Client: The target is the HPr kinase/phosphorylase C-terminal domain-containing protein from Spiribacter.

Target sequence: MTQIPGTLVSVNGRGILLRGAAGMGKSDTVLMLLRDGHQLIADDAVDVTIAAGQLTGRSPAGTPGLLCLRGPGLFDVTRRFGPEATATSASIDWAVELTRERRPATSQTDWQSVVIAGIRIPQIALSPDRPVAELIQVLEVGTCD

Starting minibinder sequence: LPFIPMTPEEERELEEVFERLLREFKRLVREFGPPPDFTPEDTELLDDLATIAVYLRRAREAR

Backbone model:
């Protein structure tokens, strides 16, 4: 079991690992996804395991419903959005890096890959100035096989 | 309710546009494979879909 930094959400049954420095809009992205009926698995740190070549993430220390907000501090997702807004675990299927670094002035996507616990998964870089929650949802629906 | 207005008919029309564009995006991904190498056309379509999704969210929040 390996612990990694980041926030894990589930969208349509697939896990997206949100990465990025403090202040890059991870919590805002999570809140928008929760308002759209998706799930939080882990905020700030994710416990990662591997079974049959698949990555699984869980909340450390059994507190899966807590989201750290800069203003109010810890926020109880289950209390605000109901128990279906959290889950104890999810697969980790792809990642989003929130960053203000830009590619040259092309409109090409910034797809990459990242290795998590020996498993390569897709990663996309998105600026926090873009509609990140909507982009995540479109990318998940549009790329589902 | 705020004065921010999309009529129910306009909202339904925009949802229809979203669904058509999403079907087109899925077809392109099937034909050419999923990321990482979006074409410029795929990227433009993705941006249009995300923009429409923002407008639809705002319409729901405004009522």
């Amino acid at each position: 079991m390996t612990q990694i930094p980041g926030t894990l959400v589930s969208v349509n049954g697939r896990g997206i690992l949100l990465r990025g420095a403090a202040g890059m809009g991870k919590s805002d992205t999570v809140l928008m996804l929760l308002r759209d009926g998706h799930q939080l698995i882990a905020d700030d740190a994710v416990d990662v395991t591997i079974a049959a070549g698949q990555l699984t993430g869980r909340s450390p220390a059994g507190t899966p419903g807590l989201l750290c907000l800069r203003g109010p501090g810890l926020f109880d997702v289950t209390r605000r959005f109901g128990p279906e807004a959290t889950a104890t675990s999810a697969s980790i299927d792809w990642a989003v890096e929130l960053t203000r670094e830009r590619r040259p002035a092309t409109s090409q996507t910034d797809w990459q890959s990242v290795v998590i616990a020996g498993i390569r998964i897709p990663q996309i870089a998105l600026s926090p100035d873009r509609p990140v929650a909507e982009l995540i949802q479109v990318l998940e629906v549009g790329t589902c096989d | 309710l705020p004065f921010i207005p999309m009529t129910p008919e306009e909202e339904r029309e925009l949802e229809e546009v979203f669904e058509r564009l999403l079907r087109e995006f899925k077809r392109l991904v099937r034909e050419f494979g999923p990321p990482p190498d979006f074409t410029p056309e795929d990227t433009e379509l993705l941006d249009d879909l995300a923009t429409i999704a923002v407008y639809l969210r705002r319409a729901r929040e405004a009522r």

Consultant: All structures and outcomes here are computed predictions, untested by experiment.

Client: The first trial makes K26→M/P36→V/V54→K/E61→Y in the binder. How does it fare?

Consultant: It ranks lower than the start, which remains the running best. Originally, binder K26 rests on target V141 and G142, P36 on W111, and V54 on P131 and E134, while E61 forms a salt bridge with target R35. The variant has no reliable placement, so its contacts are unknown. Losing that charge pair or putting lysine against the target's nonpolar P131 could each hurt.

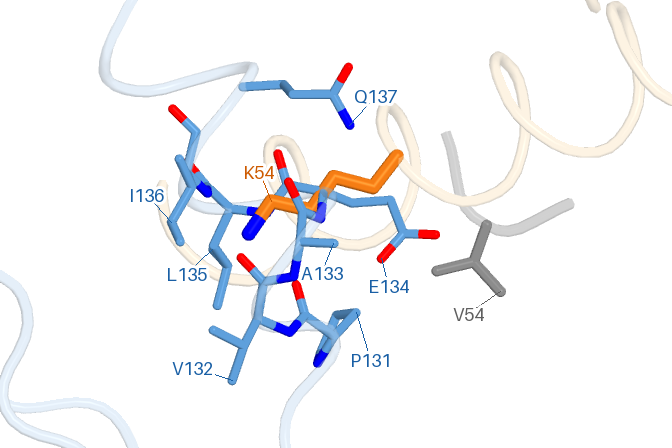
V54→K overlaid on the earlier pose near target P131 and E134, with the old side chain gray, the new one orange and target residues blue. These views use one predicted model apiece and draw its polar contacts as dashes; the text counts only contacts that most of the models share.

Client: What about K26→R/A50→S/R57→H/E61→V?

Consultant: That ranks lower too. In the starting binder's second helix, A50 touches target L135, and R57 lies against target M32 while pairing with D36 and E134. No dependable pose emerges, but a short, mostly neutral histidine at 57 and a valine at 61 would probably give up the salt bridges at this end of the helix.

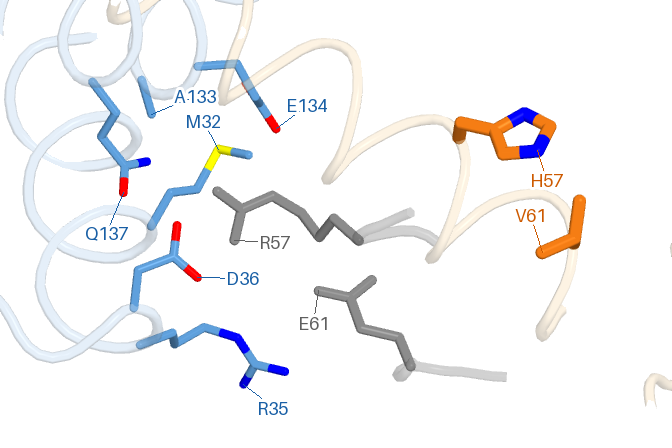
R57→H/E61→V overlaid on the earlier pose, with target M32, R35, D36 and E134.

Client: How does P40→G/L46→V/R57→H compare?

Consultant: It ranks below the start, and its position on the target is uncertain. Binder L46 normally sits among target L135, V138 and L139, a hydrophobic patch that the shorter valine may fill less well. Binder P40 has no stable contact, but R57 is replaced again, so valine cannot take the blame alone.

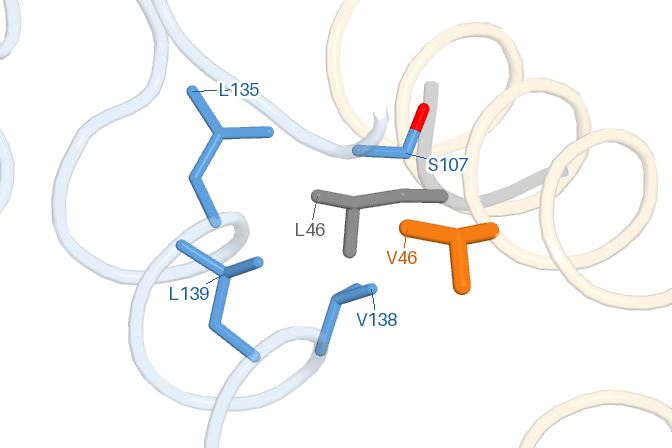
L46→V beside target L135, V138 and L139.

Client: And P36→L/A53→E/R57→W?

Consultant: The ranking is lower, with no trustworthy pose. Binder A53 lies against target E134, so glutamate there would bring two negative charges together just as tryptophan removes the positive charge at 57. That is a plausible cost, though the binder loop also loses the proline that meets target W111.

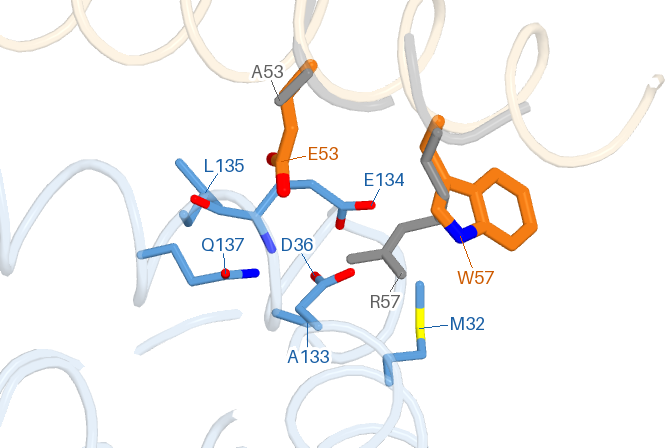
A53→E/R57→W superimposed on the earlier pose, near target M32, D36 and E134.

Client: What happens with T51→D/V54→D/A62→G, all in the second helix?

Consultant: This variant ranks lower and cannot be placed with confidence. Of these binder residues, only V54 has steady partners, target P131 and E134. Aspartate there may be repelled by E134, and both aspartate and glycine tend to weaken helices.

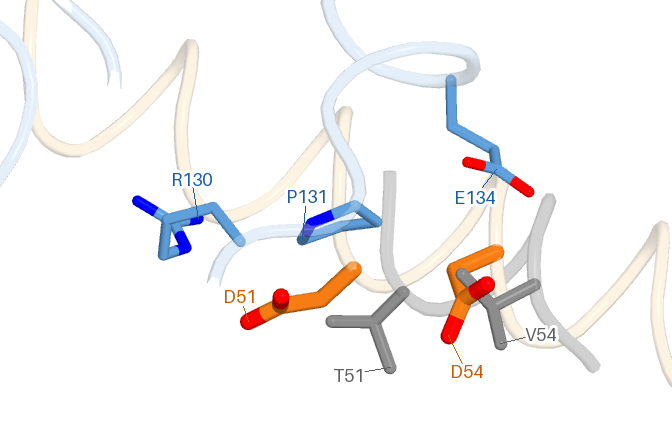
T51→D/V54→D with target R130, P131 and E134.

Client: What does E44→Q/D47→L do in the same helix?

Consultant: It ranks far higher and becomes the running best. Binder D47 trades its salt bridge with target R130 for a leucine that packs against both R130 and L135. Position 44 has no steady contact before or after. Binder P35 and P36 also gain target P122, and A50 gains P131. Leucine probably extends the hydrophobic face, since arginine offers a nonpolar stem as well as a charge, although the two substitutions are not tested separately.

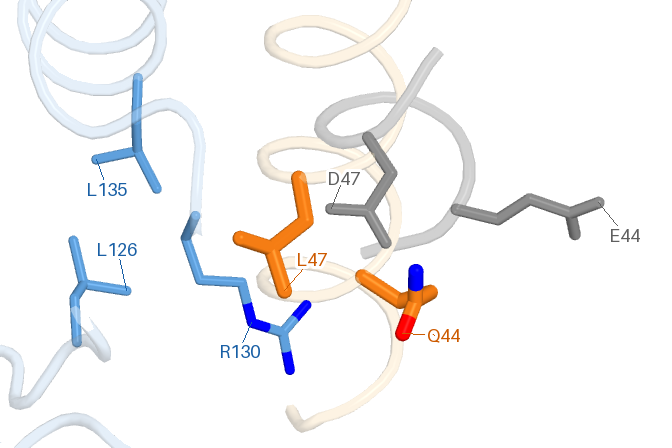
E44→Q/D47→L with target L126, R130 and L135.

Client: With those carried forward, how does F25→Y/A50→L do?

Consultant: It ranks far lower, without a convincing pose. In the running best, binder A50 fits against target P131, E134 and L135, where leucine may be too bulky. Binder F25, in the first helix, touches target L139 and G142, and tyrosine would add a hydroxyl that might lack a partner there.

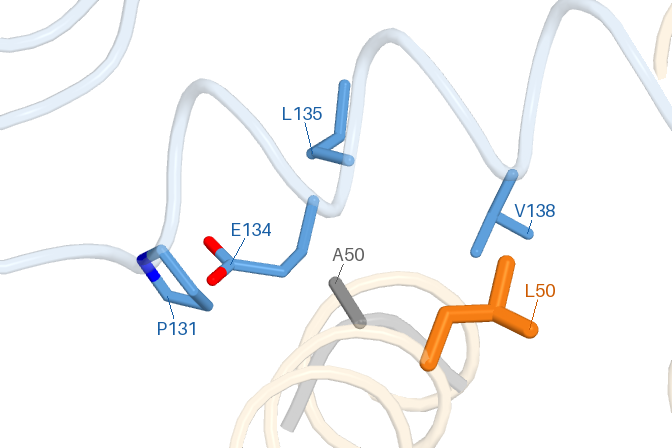
A50→L overlaid on the earlier pose, among target P131, E134, L135 and V138.

Client: How about L22→F/P34→R/V54→S?

Consultant: This one ranks higher, and all three substitutions enter the running best. Binder L22 touches target V141, whereas the larger phenylalanine spans V138, V141 and G142. In the binder loop, P34 has no steady partner, but arginine makes a salt bridge with target E140 and a hydrogen bond to T143, despite lying against the similarly charged R14. Serine at 54 keeps valine's contacts with target P131 and E134. Some neighboring contacts go, including binder P35 with target P122. Broader packing and the new charge pair could both contribute.

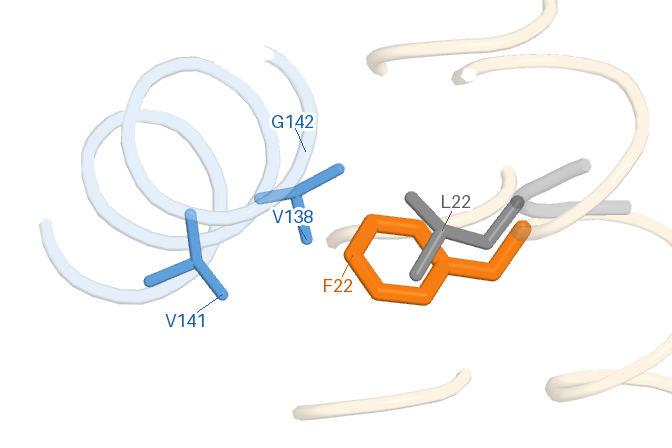
L22→F against target V138, V141 and G142.

Client: What comes of K26→T/P36→L/A50→R/R57→Y?

Consultant: A far lower rank, and no reliable arrangement of the complex. Arginine would have to fit where the binder's small A50 meets the target, and tyrosine cannot reproduce R57's salt bridges with target D36 and E134. The contacts of binder K26 with target G142 and of P36 with P122 are also at risk.

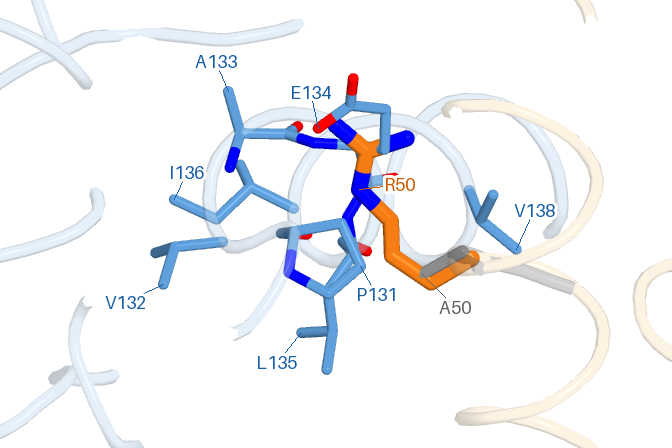
A50→R superimposed on the earlier pose, near target P131, E134 and L135.

Client: And V17→R/L47→F/E61→A?

Consultant: It ranks far below the running best, with its pose unresolved. Phenylalanine might fit poorly where binder L47 meets target R130 and L135, but this trial cannot establish that. Before substitution, binder V17 has no lasting target contact and E61 only grazes target R35.

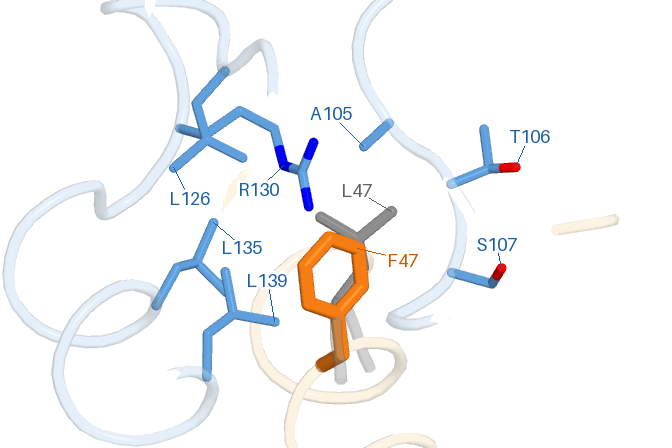
L47→F with target L126, R130, L135 and L139.

Client: What if only V17→R/E61→A is made?

Consultant: That also ranks far lower and lacks a dependable pose, so the previous drop need not come from phenylalanine. The sparse contacts of these two binder residues do not explain the result. An effect on the binder's own fold is possible.

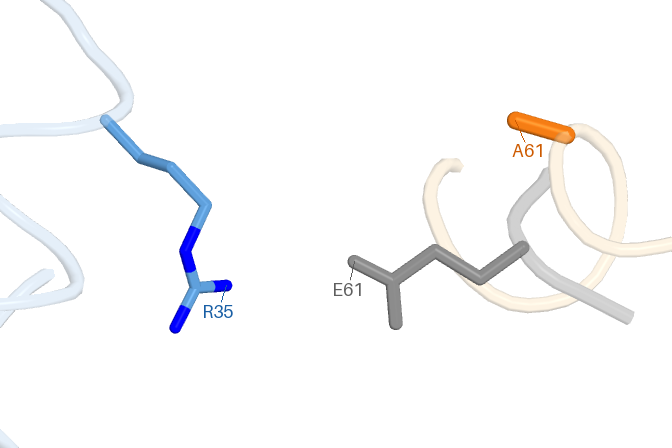
E61→A overlaid on the earlier pose beside target R35.

Client: Where does F22→P/F38→L/T51→V/E61→M land?

Consultant: Far lower in the ranking, with no clear placement. Proline removes the binder ring that covers target V138, V141 and G142, and probably disrupts the first helix because it cannot donate a backbone hydrogen bond. The binder loop also loses the F38 ring against target W111 and L139. Binder T51 and E61 have only glancing contacts to lose.

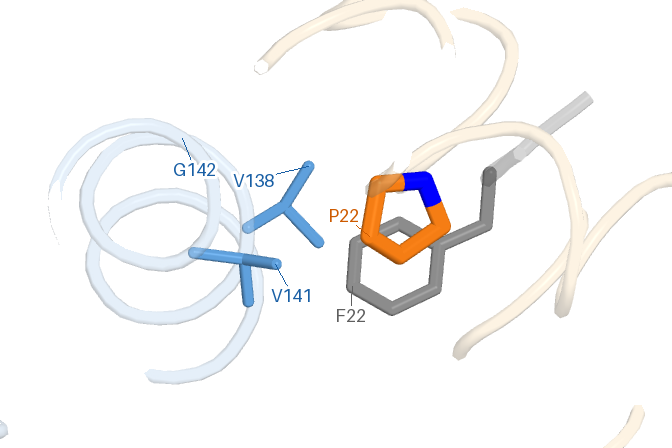
F22→P beside target V138, V141 and G142.

Client: How does F22→V/A53→R turn out?

Consultant: It ranks far lower, and the new contacts cannot be trusted. Valine has less reach than binder F22 and is less suited to a helix. Arginine at 53 might seem a match for target E134, but alanine already touches that residue, so there may be too little room for a long side chain.

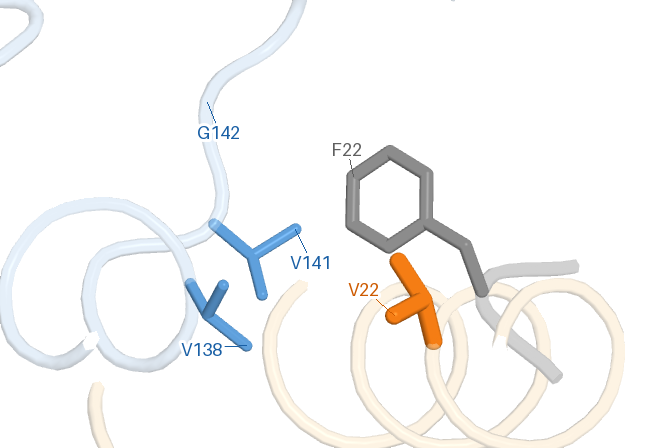
F22→V with target V138, V141 and G142.

Client: What about F22→L/R34→N/P35→Y/L47→A?

Consultant: The design ranks far lower and finds no settled pose. Asparagine cannot keep binder R34's salt bridge with target E140, and alanine at 47 probably falls short of target R130 and L135. Tyrosine replaces a rigid proline lying on target W111 and L139, while position 22 returns to leucine. These effects cannot be separated.

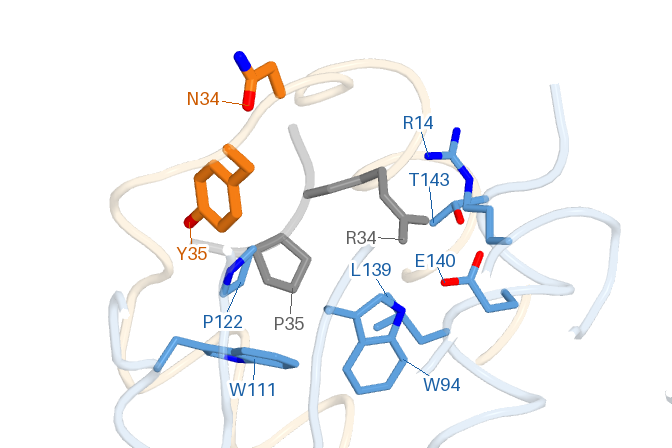
R34→N/P35→Y overlaid on the earlier pose, near target R14, W111, L139 and E140.

Client: What is the result of L1→G/F3→P/P5→K/F32→H?

Consultant: It ranks higher and is carried forward as the running best. None of these binder positions, in the N-terminal loop and first helix, holds a steady target contact before or after. Elsewhere, binder R34 gains target L139 and P35 regains P122, while K26 loses G142, V29 loses T143 and R57 loses its salt bridge with D36. Those shifts do not clearly explain the gain. Removing hydrophobic side chains away from the interface may help, but that is conjecture.

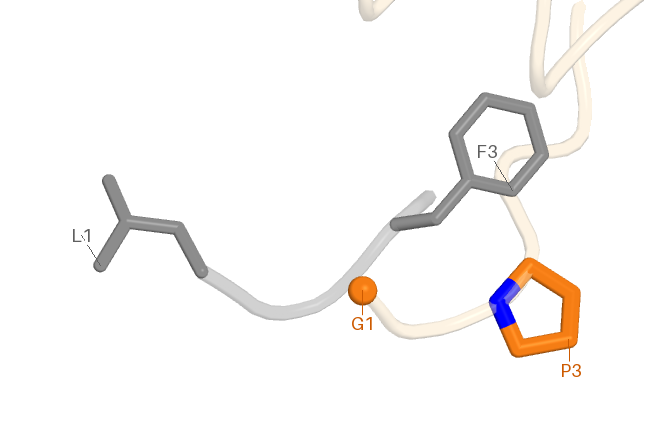
L1→G/F3→P with the old binder overlaid on the new pose and no target residue near enough to draw.

Client: From there, how does F22→L/T43→Q/L47→M compare?

Consultant: It ranks about the same, so the running best stays. Binder L22 keeps target G142 but loses V138. Binder T43 hydrogen bonds to target W111 and the T109 backbone, whereas glutamine bonds to D110. Methionine at 47 keeps target R130 and L135 and adds L126. Elsewhere, binder K26 gains a salt bridge with target D145, and F38 loses L139. Gains and losses may cancel, and position 47 appears to accept another flexible hydrophobic side chain.

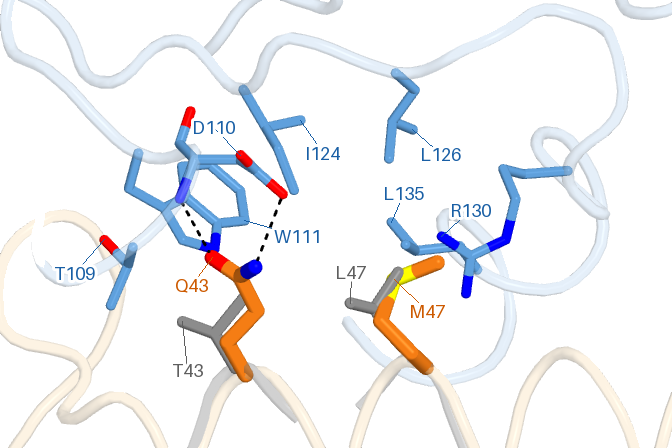
T43→Q/L47→M with target T109, D110, W111, L126, R130 and L135.

Client: And E15→D/R34→H/A50→Q?

Consultant: That ranks far lower, leaving the pose in doubt. Histidine is unlikely to maintain binder R34's pairing with target E140, and glutamine adds bulk where A50 meets target P131, E134 and L135. Binder E15 has no regular partner on the target.

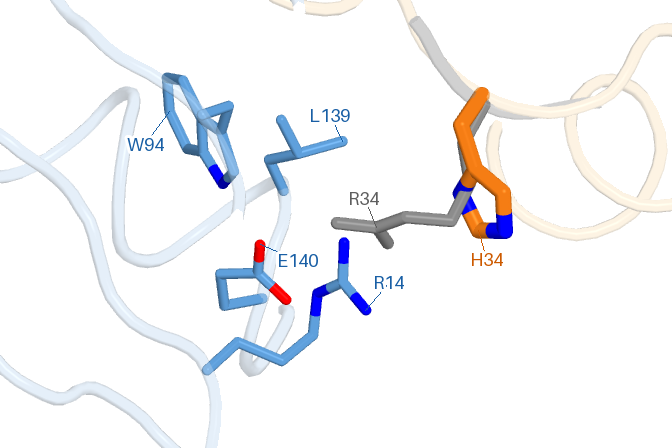
R34→H superimposed on the earlier pose, with target R14, W94, L139 and E140.

Client: What does P35→K/L46→I give?

Consultant: A far lower rank, with the binder shifted on the target. Binder P35 lies on target W111, P122 and L139. Lysine keeps W111, reaches W94, pairs with E140 and hydrogen bonds to T143. Meanwhile, isoleucine at 46 retains target V138 and L139 but loses L135, and binder F22 leaves V138 and G142. The new polar contacts apparently fail to make up for the lost packing.

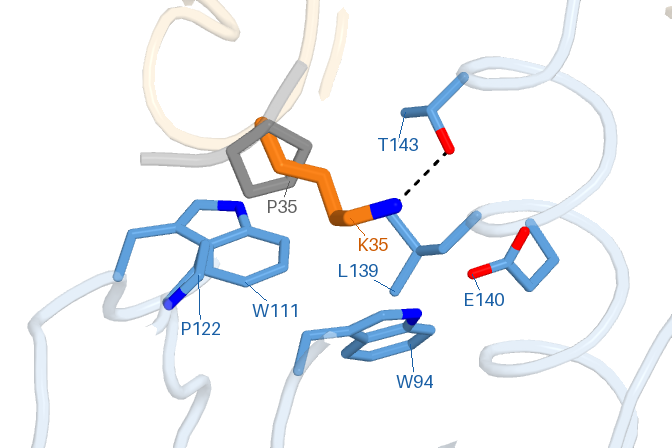
P35→K among target W94, W111, P122, E140 and T143.

Client: How does P36→D/A50→Y fare?

Consultant: It ranks far lower, and no credible pose appears. Aspartate puts a charge where binder P36 meets the target's nonpolar P122. Tyrosine is probably too large for the space binder A50 occupies against target P131, E134 and L135.

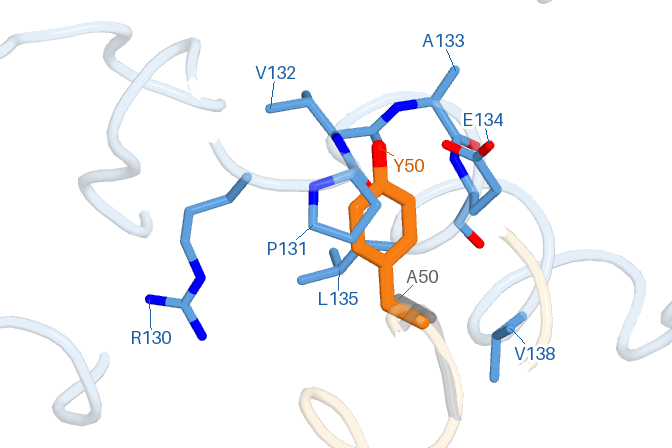
A50→Y overlaid on the earlier pose, near target P131, E134 and L135.

Client: Which design is best overall?

Consultant: The one carrying L1→G/F3→P/P5→K/L22→F/F32→H/P34→R/E44→Q/D47→L/V54→S. It ranks far higher than the start, and its interface is predicted with confidence.

Final sequence: GPPIKMTPEEERELEEVFERLFREFKRLVREHGRPPDFTPEDTQLLLDLATIASYLRRAREAR

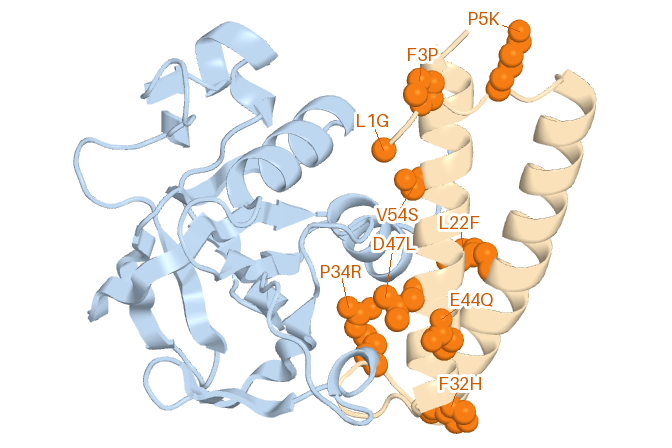
The whole final complex, with the target pale blue, the binder pale orange and side chains that differ from the start as orange spheres.

Client: What does this target want from a binder?

Consultant: The predictions favor a hydrophobic face over target L135, V138 and L139, supplied by binder F22, F25, L46, L47 and L49. At 47 they favor leucine over the original aspartate, with methionine apparently tolerated. In the binder loop, P35, P36 and F38 provide nonpolar rings against target W111, P122 and L139.

Around that core, they favor arginines at binder positions 34 and 57 to pair with target E140 and E134, and a hydrogen-bonding side chain at 43. Where the second helix passes target P131 and E134, they favor alanine at 50 and 53 and a small, neutral residue at 54.

Since substitutions come in groups, the cautions are inferences. The predictions argue against enlarging binder A50, adding charge at 53 or 54, putting proline or valine at 22, and replacing L46, R57, P35 or P36. They also favor leaving V17 and E61 in place, although neither has a steady target contact in the best design.